Antibody side chains at an acylphosphatase surface

A tyrosine on a loop just past the end of a helix is the landmark of this site on an acylphosphatase from Lachnospiraceae. The binder is an antibody Fv. Every structure and every change in binding described here comes from a computer model, and none is measured.

Target sequence: MTIRRYYKVYGEVQAVGFRHFSKVVADEYHLTGYVRNEYDGSVTIEVQGEEDIVRNFLEEVEKVSYHIEISRFSWENLAICSQETSFSIL

Starting antibody: VH: EVQLVESGPSLVKPSQTLSLTCSVTGDSITRDVGNWIRKFPGNKLEFMGYIDNSGRTLYKPSLKSRISITRDTSKNQYFLQLNSVTAEDTATYYCARADPSNIDLLNVPAYWGQGTSVTVSS VL: DIQMTQTTSSLSASLGDGITISCRASQDILIFLNWYQQKPDGTVKLLIYYASKLESGVPSRFSGSGSGTDYSLTISNLEQEDIATYFCQQFYNKIQTFGGGTKLEIK

A model of the two together, with the target as the first chain:
Amino acid sequence: MTIRRYYKVYGEVQAVGFRHFSKVVADEYHLTGYVRNEYDGSVTIEVQGEEDIVRNFLEEVEKVSYHIEISRFSWENLAICSQETSFSIL
Amino acid sequence: EVQLVESGPSLVKPSQTLSLTCSVTGDSITRDVGNWIRKFPGNKLEFMGYIDNSGRTLYKPSLKSRISITRDTSKNQYFLQLNSVTAEDTATYYCARADPSNIDLLNVPAYWGQGTSVTVSS
Amino acid sequence: DIQMTQTTSSLSASLGDGITISCRASQDILIFLNWYQQKPDGTVKLLIYYASKLESGVPSRFSGSGSGTDYSLTISNLEQEDIATYFCQQFYNKIQTFGGGTKLEIK
Repeated sequence: MTIRRYYKVYGEVQAVGFRHFSKVVADEYHLTGYVRNEYDGSVTIEVQGEEDIVRNFLEEVEKVSYHIEISRFSWENLAICSQETSFSIL
Repeated sequence: EVQLVESGPSLVKPSQTLSLTCSVTGDSITRDVGNWIRKFPGNKLEFMGYIDNSGRTLYKPSLKSRISITRDTSKNQYFLQLNSVTAEDTATYYCARADPSNIDLLNVPAYWGQGTSVTVSS
Repeated sequence: DIQMTQTTSSLSASLGDGITISCRASQDILIFLNWYQQKPDGTVKLLIYYASKLESGVPSRFSGSGSGTDYSLTISNLEQEDIATYFCQQFYNKIQTFGGGTKLEIK
């Protein structure tokens, strides 16, 4: 089952490769969406694909990221975007 | 050209502490991740631990009780301390650099020193 | 610990041949795999990172492939300078582990 999920991620998450590792993980699992740094130091992710993978996405990215430290995050399920074909770093 | 050179004693007695230095030239270590890796007789490689660009360390769990990795950015050096050594710690010790500023090589120990051979023997 | 297995401990081949060295992980490592060359003098050089990306300055006769648990290093048109031991290494979880190495000799 395909779902789309919004994540907002706080902590030591910018300038530590988080967007790079998000892209690598997303591409390997054939997920679509984007990752973006925000001016407040947080990171926004929208990720779409197989439900179990999307639900575990942050955990997978954190596993491969040496230098990040997620202090907290929030999430929300969104409507899917059927025209999306890639995962982009914004 | 960035070079890493390991130095320290070639012979250490059992129960003593092994102390090694990795001297880096050609670039500052301030932004780097410094890794220590050793090669046993029989050519087995073992990751020992790292110290990252913020000074945080991660150690292989089996070594955690007796290992310490530090750095001195003013001297451009990394240090390894391994306490309570036994003959099983006989190995060639390498330092290796992961440069976080190169996104393609992030978390990759890409540049290695020449290695220094250490024997633990009575 | 993620175990990395190189079942072939040594290979012998002729100049100009192609060879493939295999590496298997005990679990999925999502292409977080590197290949290193250790020359007889002990120097270590990164060849391939992220399973298939060629490091700067490494000849194009070296290539890497694989995903999940199964990975390969291929060397085409073998040259004398390729005499070395080749190690795979995973960096999927922060505790890196290495394969046992494959020693290449050229006849």

Numbering runs sequentially along each chain. Antibody residues are marked heavy-chain or light-chain, and unmarked residues belong to the target. Each mutant is built on and compared with the baseline, the best design so far.

Heavy-chain Tyr50, in CDR-H2, rests against the loop tyrosine, Tyr66. Is Y50L predicted to harm or help the complex? It harms it. Leucine still touches Tyr66, and light-chain Lys94 gains contact with Ser65, but the smaller side chain probably covers the ring less well in these surroundings.

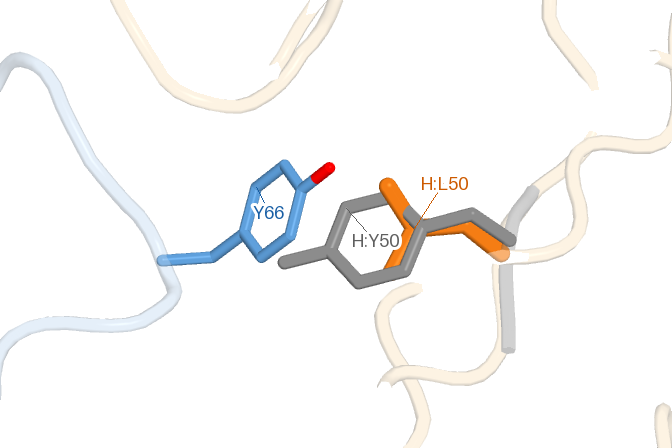
Heavy-chain Y50L beside Tyr66, with the old side chain gray, the new one orange and target residues blue. Each close-up shows one of several predicted models, with close polar atoms joined by dashes; only those that persist from model to model count as bonds in the text.

Light-chain Tyr92, in CDR-L3, hydrogen-bonds to Glu60 and lies against Lys63 and Val64. Is the Y92K mutant predicted to be the better binder? No, it is far worse, and the model cannot place it reliably. Lysine could in principle pair with Glu60, so a positive charge alone seems unable to replace the tyrosine.

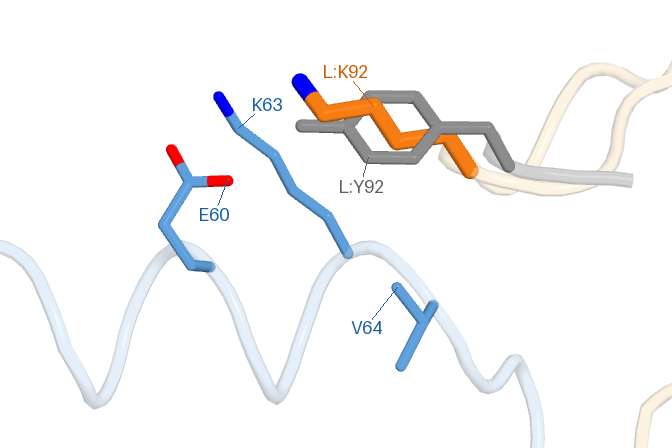
Light-chain Y92K with Glu60, Lys63 and Val64.

Light-chain Y92F keeps the ring that meets Lys63 and Val64 but removes the hydroxyl. Is it modelled as a weaker or stronger partner? Much weaker, it appears, with no dependable binding geometry. The hydrogen bond to Glu60 is the likely missing piece.

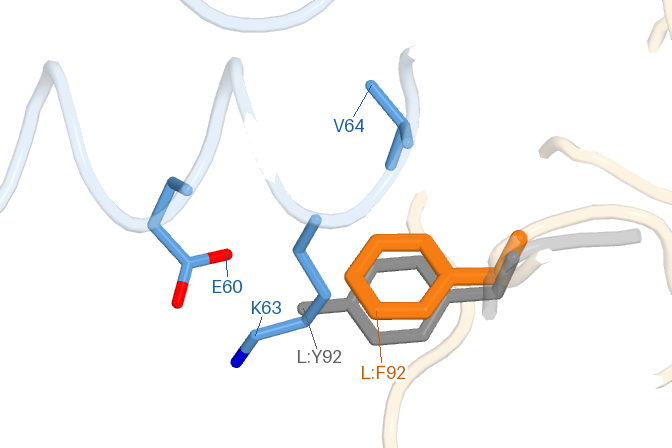
Light-chain Y92F overlaid on the baseline pose, with Glu60, Lys63 and Val64.

Heavy-chain Y50K/I103R/L106F replaces the residues touching Tyr66, His20 and Phe21, respectively, the latter two from CDR-H3. Which bin does the prediction fall in: stronger, weaker or unchanged? Weaker, by a wide margin, and the pose is uncertain. Burying new charges against rings may be costly, but no single replacement can be blamed.

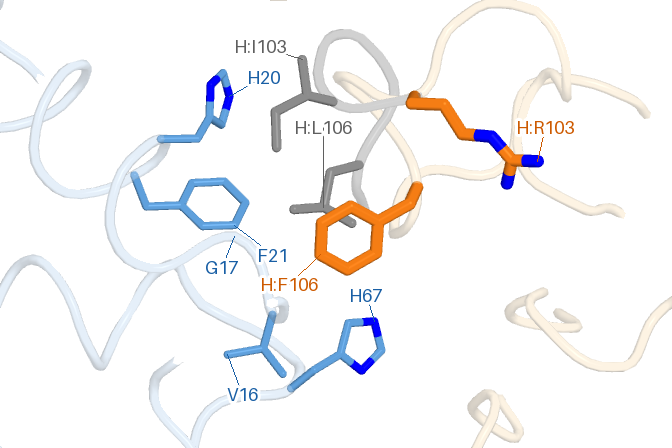
Heavy-chain L106F/I103R overlaid on the baseline pose, with Val16, Gly17, His20, Phe21 and His67.

Light-chain Phe32, in CDR-L1, sits on a patch formed by Phe21, Val24 and Val64. Is F32N expected to hurt or help? It hurts badly, leaving no trustworthy pose. A small polar amide is probably a poor cover for this hydrophobic surface.

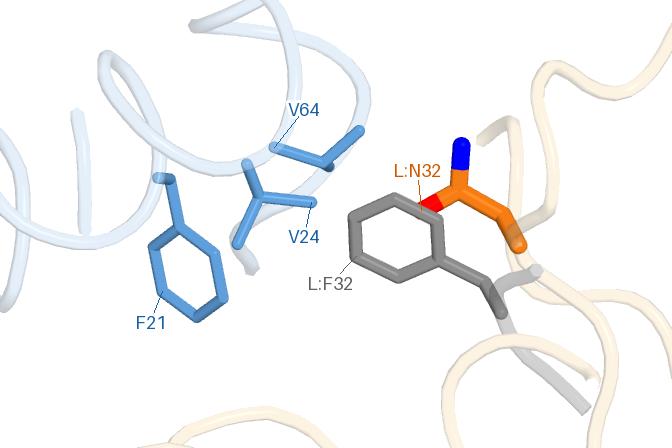
Light-chain F32N with Phe21, Val24 and Val64.

Light-chain F32R offers the same patch a long, charged side chain. Is this the better binder in the model? No, it is far worse, and its placement is unresolved. Together with asparagine, arginine suggests that the patch needs a nonpolar partner and that length is no substitute.

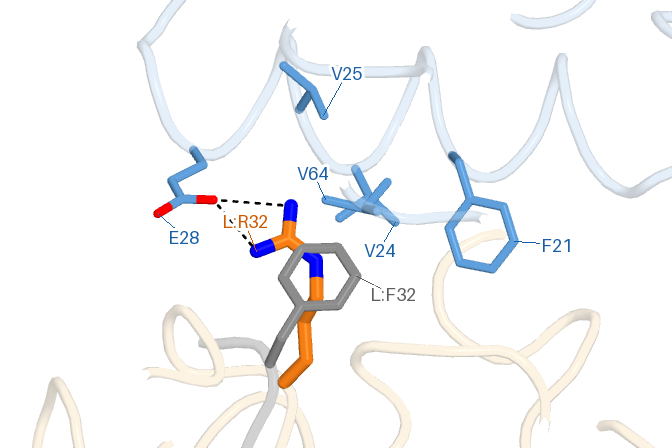
Light-chain F32R with Phe21, Val24, Val25, Glu28 and Val64.

Heavy-chain Asp52 hydrogen-bonds to His67, and light-chain Gln96 to Tyr66. Heavy-chain Asn107 bonds to the Val64 backbone while touching Phe21 and Tyr66. Does heavy-chain D52F/N107A with light-chain Q96S make a weaker or stronger predicted partner? A far weaker one, without a settled pose. Phenylalanine and alanine side chains cannot form those bonds, and serine may be too short, though their separate effects are unknown.

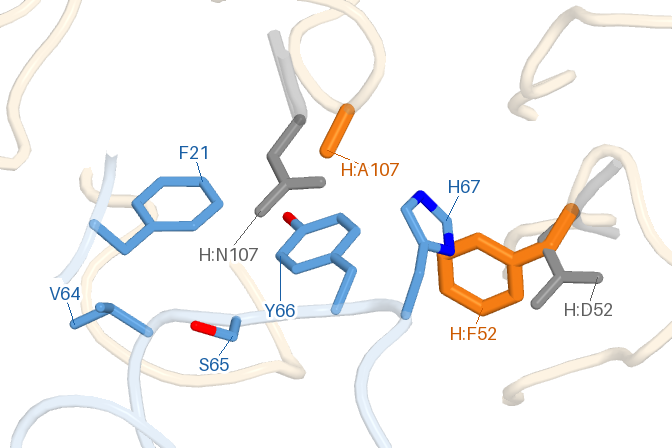
Heavy-chain N107A/D52F overlaid on the baseline pose, with Phe21, Val64, Ser65, Tyr66 and His67.

Heavy-chain Ile103 leans on His20. Light-chain Tyr50, in CDR-L2, hydrogen-bonds to that histidine and touches Val24, while light-chain Gln96 bonds to Tyr66. Where does the model sort heavy-chain I103T with light-chain Y50R/Q96K: stronger, weaker or unchanged? Weaker. Its contacts cannot be read reliably, but disturbing both partners of His20 and putting a charge by Tyr66 could each contribute.

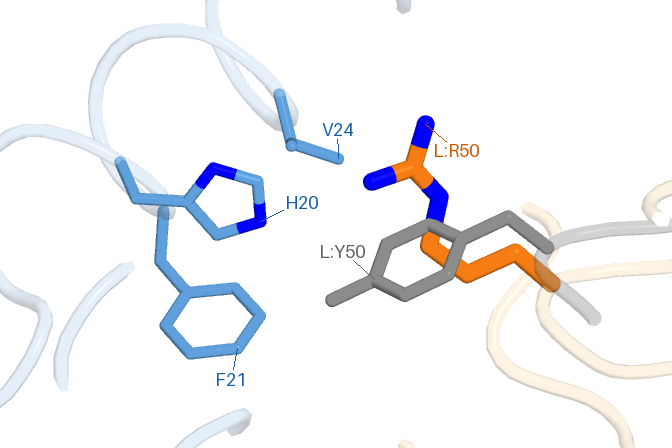
Light-chain Y50R with His20, Phe21 and Val24.

Heavy-chain Leu106 and Asn107 both meet Phe21, and light-chain Leu30 touches Tyr29. Is heavy-chain L106Q/N107R with light-chain L30E computed to be harmful or helpful? Very harmful, and no clear pose emerges. Both leucines give way to polar groups, and arginine may be too large for the space by the Val64 backbone.

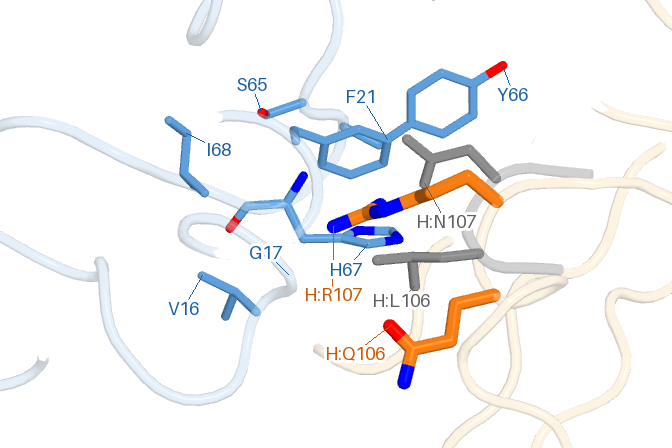
Heavy-chain N107R/L106Q overlaid on the baseline pose, with nearby residues including Phe21, Tyr66 and His67.

Heavy-chain Asn53 only grazes His67, whereas heavy-chain Asn107 bonds to the Val64 backbone and light-chain Phe32 covers the hydrophobic patch. Is heavy-chain N53Y/N107H with light-chain F32I predicted to bind better? No, much worse, with its position in doubt. Isoleucine is nonpolar but lacks the broad ring, and either heavy-chain replacement could crowd the loop, so the cause stays open.

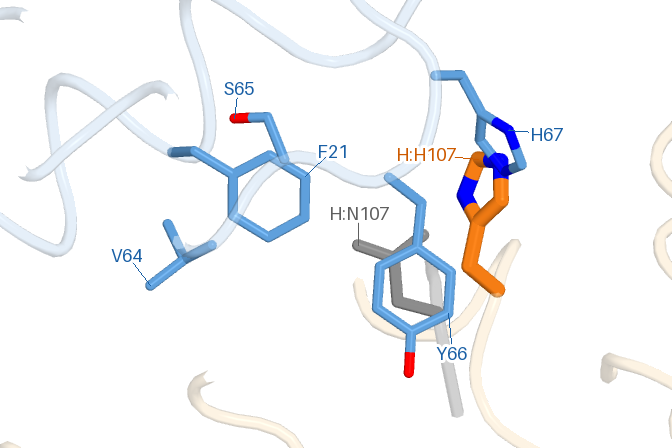
Heavy-chain N107H overlaid on the baseline pose, with Phe21, Val64, Ser65, Tyr66 and His67.

Heavy-chain L106F/N107F puts rings at the positions that meet Phe21, and light-chain L30N changes the contact with Tyr29. Is the combined mutant expected to be a weaker or stronger partner? Far weaker, and the model finds no convincing fit. Extra bulk, loss of the bond to Val64 and poorer cover for Tyr29 are all plausible causes.

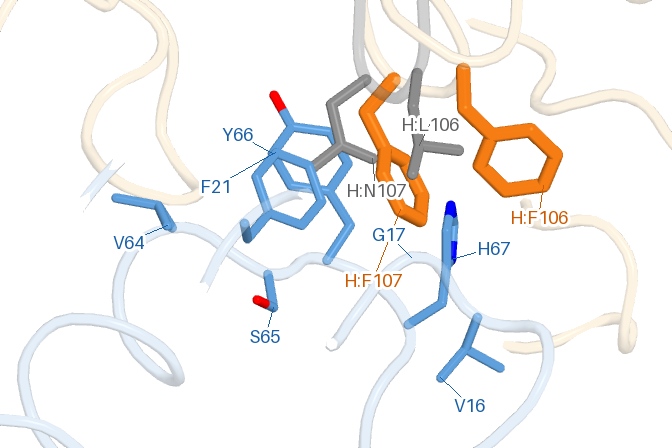
Heavy-chain N107F/L106F overlaid on the baseline pose, with nearby residues including Phe21, Val64 and Tyr66.

Light-chain Y50P/Y92K/K94R replaces the tyrosines bonded to His20 and Glu60, along with a lysine lying against Tyr66. Is predicted binding stronger, weaker or unchanged? Much weaker, with no reliable pose. Y92K is damaging by itself, so this says little about the others, although proline cannot supply the side-chain bond to His20.

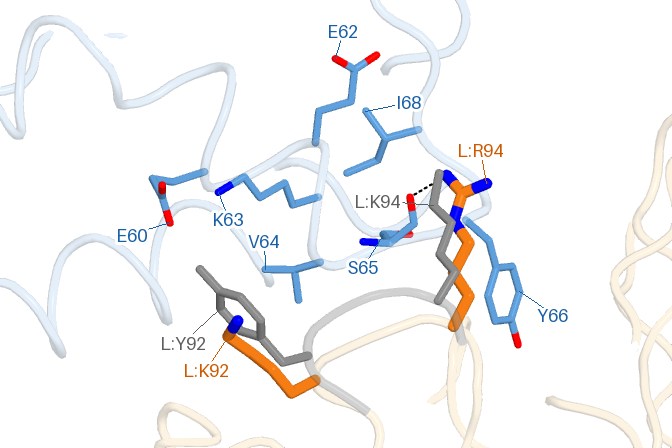
Light-chain K94R/Y92K with nearby residues including Glu60, Lys63, Val64 and Tyr66.

Light-chain Y92R replaces the tyrosine that bonds to Glu60 and contacts Lys63 and Val64. Does the model find it harmful or helpful? Helpful, and this mutant becomes the baseline. Arginine forms a salt bridge with Glu60 and a hydrogen bond to its backbone. It touches Lys63 despite their like charges, and its own backbone bonds to that of Val64. Light-chain Phe32 also reaches Val25. The flat guanidinium group may combine some of tyrosine's shape with its ability to donate hydrogen bonds, whereas lysine lacks the shape and phenylalanine the donor.

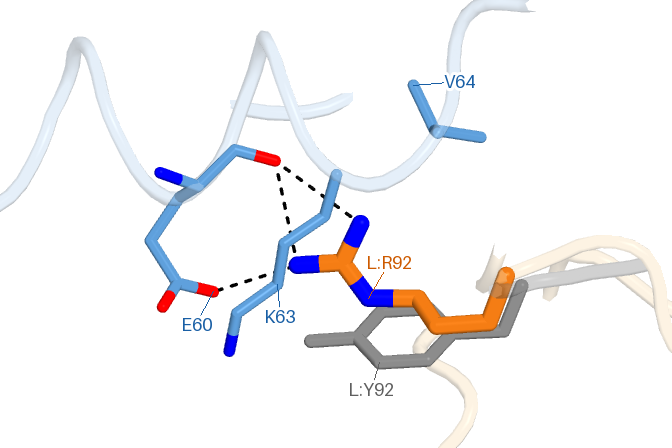
Light-chain Y92R with Glu60, Lys63 and Val64.

In this baseline, heavy-chain Tyr50 touches Tyr66 and bonds to its backbone, and heavy-chain Asp52 rests on His67. Heavy-chain Asn107 still bonds to the Val64 backbone and meets Phe21 and Tyr66. Is heavy-chain Y50L/D52N/N107S predicted to be the better binder? Yes, far better, and it becomes the baseline, with light-chain Arg92 retained.

Heavy-chain Leu50 stays against Tyr66, whose backbone now bonds to heavy-chain Asn52. Heavy-chain Ser107 leaves Phe21 but keeps the Val64 bond and the Tyr66 contact. Elsewhere, heavy-chain Leu58 reaches Tyr66, heavy-chain Asp104 bonds to His20 and heavy-chain Arg56 settles against Glu69, while light-chain Arg92 no longer presses on Lys63. Smaller side chains may let the loop seat more closely. Y50L alone is unfavorable in the starting antibody, so its effect probably depends on context, and the credit belongs to the combination.

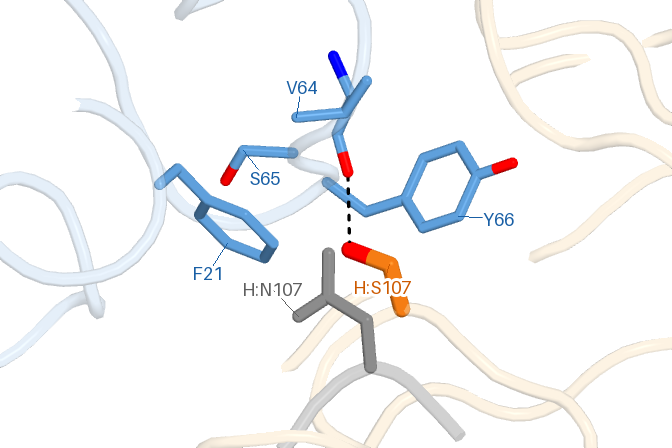
Heavy-chain N107S with Phe21, Val64, Ser65 and Tyr66.

Light-chain Leu30 now lies against Glu28 and Tyr29. Light-chain Tyr50 bonds to His20 and touches Val24, and light-chain Gln96 bonds to Tyr66. Is light-chain L30K/Y50D/Q96L modelled as a weaker or stronger partner? Far weaker, with an uncertain pose, so the baseline stands. Lysine might complement Glu28, but aspartate brings charge toward Val24 and leucine cannot hydrogen-bond to Tyr66. Their individual costs are unresolved.

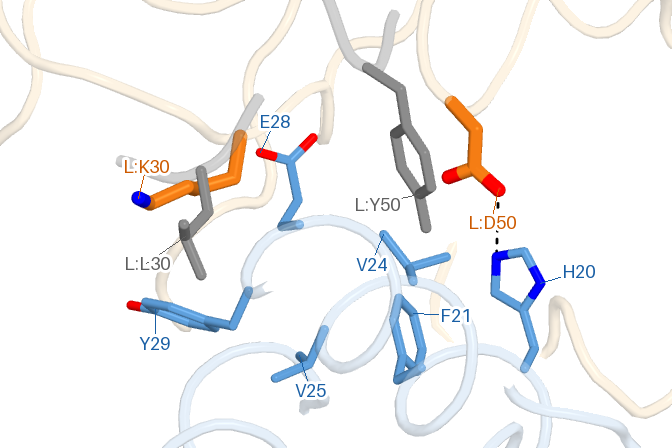
Light-chain Y50D/L30K with His20, Phe21, Val24, Val25, Glu28 and Tyr29.

The best design overall carries heavy-chain Y50L/D52N/N107S and light-chain Y92R. It is predicted to bind far better than the start, with a confidently modelled interface.

Final antibody: VH: EVQLVESGPSLVKPSQTLSLTCSVTGDSITRDVGNWIRKFPGNKLEFMGLINNSGRTLYKPSLKSRISITRDTSKNQYFLQLNSVTAEDTATYYCARADPSNIDLLSVPAYWGQGTSVTVSS VL: DIQMTQTTSSLSASLGDGITISCRASQDILIFLNWYQQKPDGTVKLLIYYASKLESGVPSRFSGSGSGTDYSLTISNLEQEDIATYFCQQFRNKIQTFGGGTKLEIK

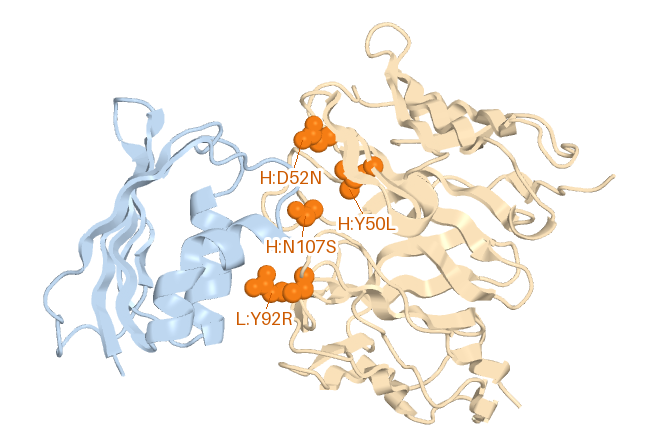
The final complex, with the target pale blue, the antibody pale orange and side chains that differ from the start as orange spheres.

The predictions favor a binder that surrounds Tyr66 and hydrogen-bonds to the backbone around it. In the best design, heavy-chain Leu50 and Leu58 and light-chain Lys94 flank the ring, and light-chain Gln96 supplies a hydrogen bond. Compact polar residues, heavy-chain Asn52 and Ser107, bond to the backbone at Tyr66 and Val64. On the helices, the model favors an aromatic ring at light-chain 32 over Val24, Val25 and Val64, and arginine ahead of tyrosine at light-chain 92 facing Glu60. It also pairs light-chain Tyr50 and heavy-chain Asp104 with His20, and heavy-chain Arg56 with Glu69.

The clearest things to avoid, by these predictions, are polar or charged residues at light-chain 32 and lysine or phenylalanine at light-chain 92. Bulk at heavy-chain 107 and loss of light-chain Tyr50 or Gln96 also look unfavorable, though that evidence comes only from mutants with several replacements.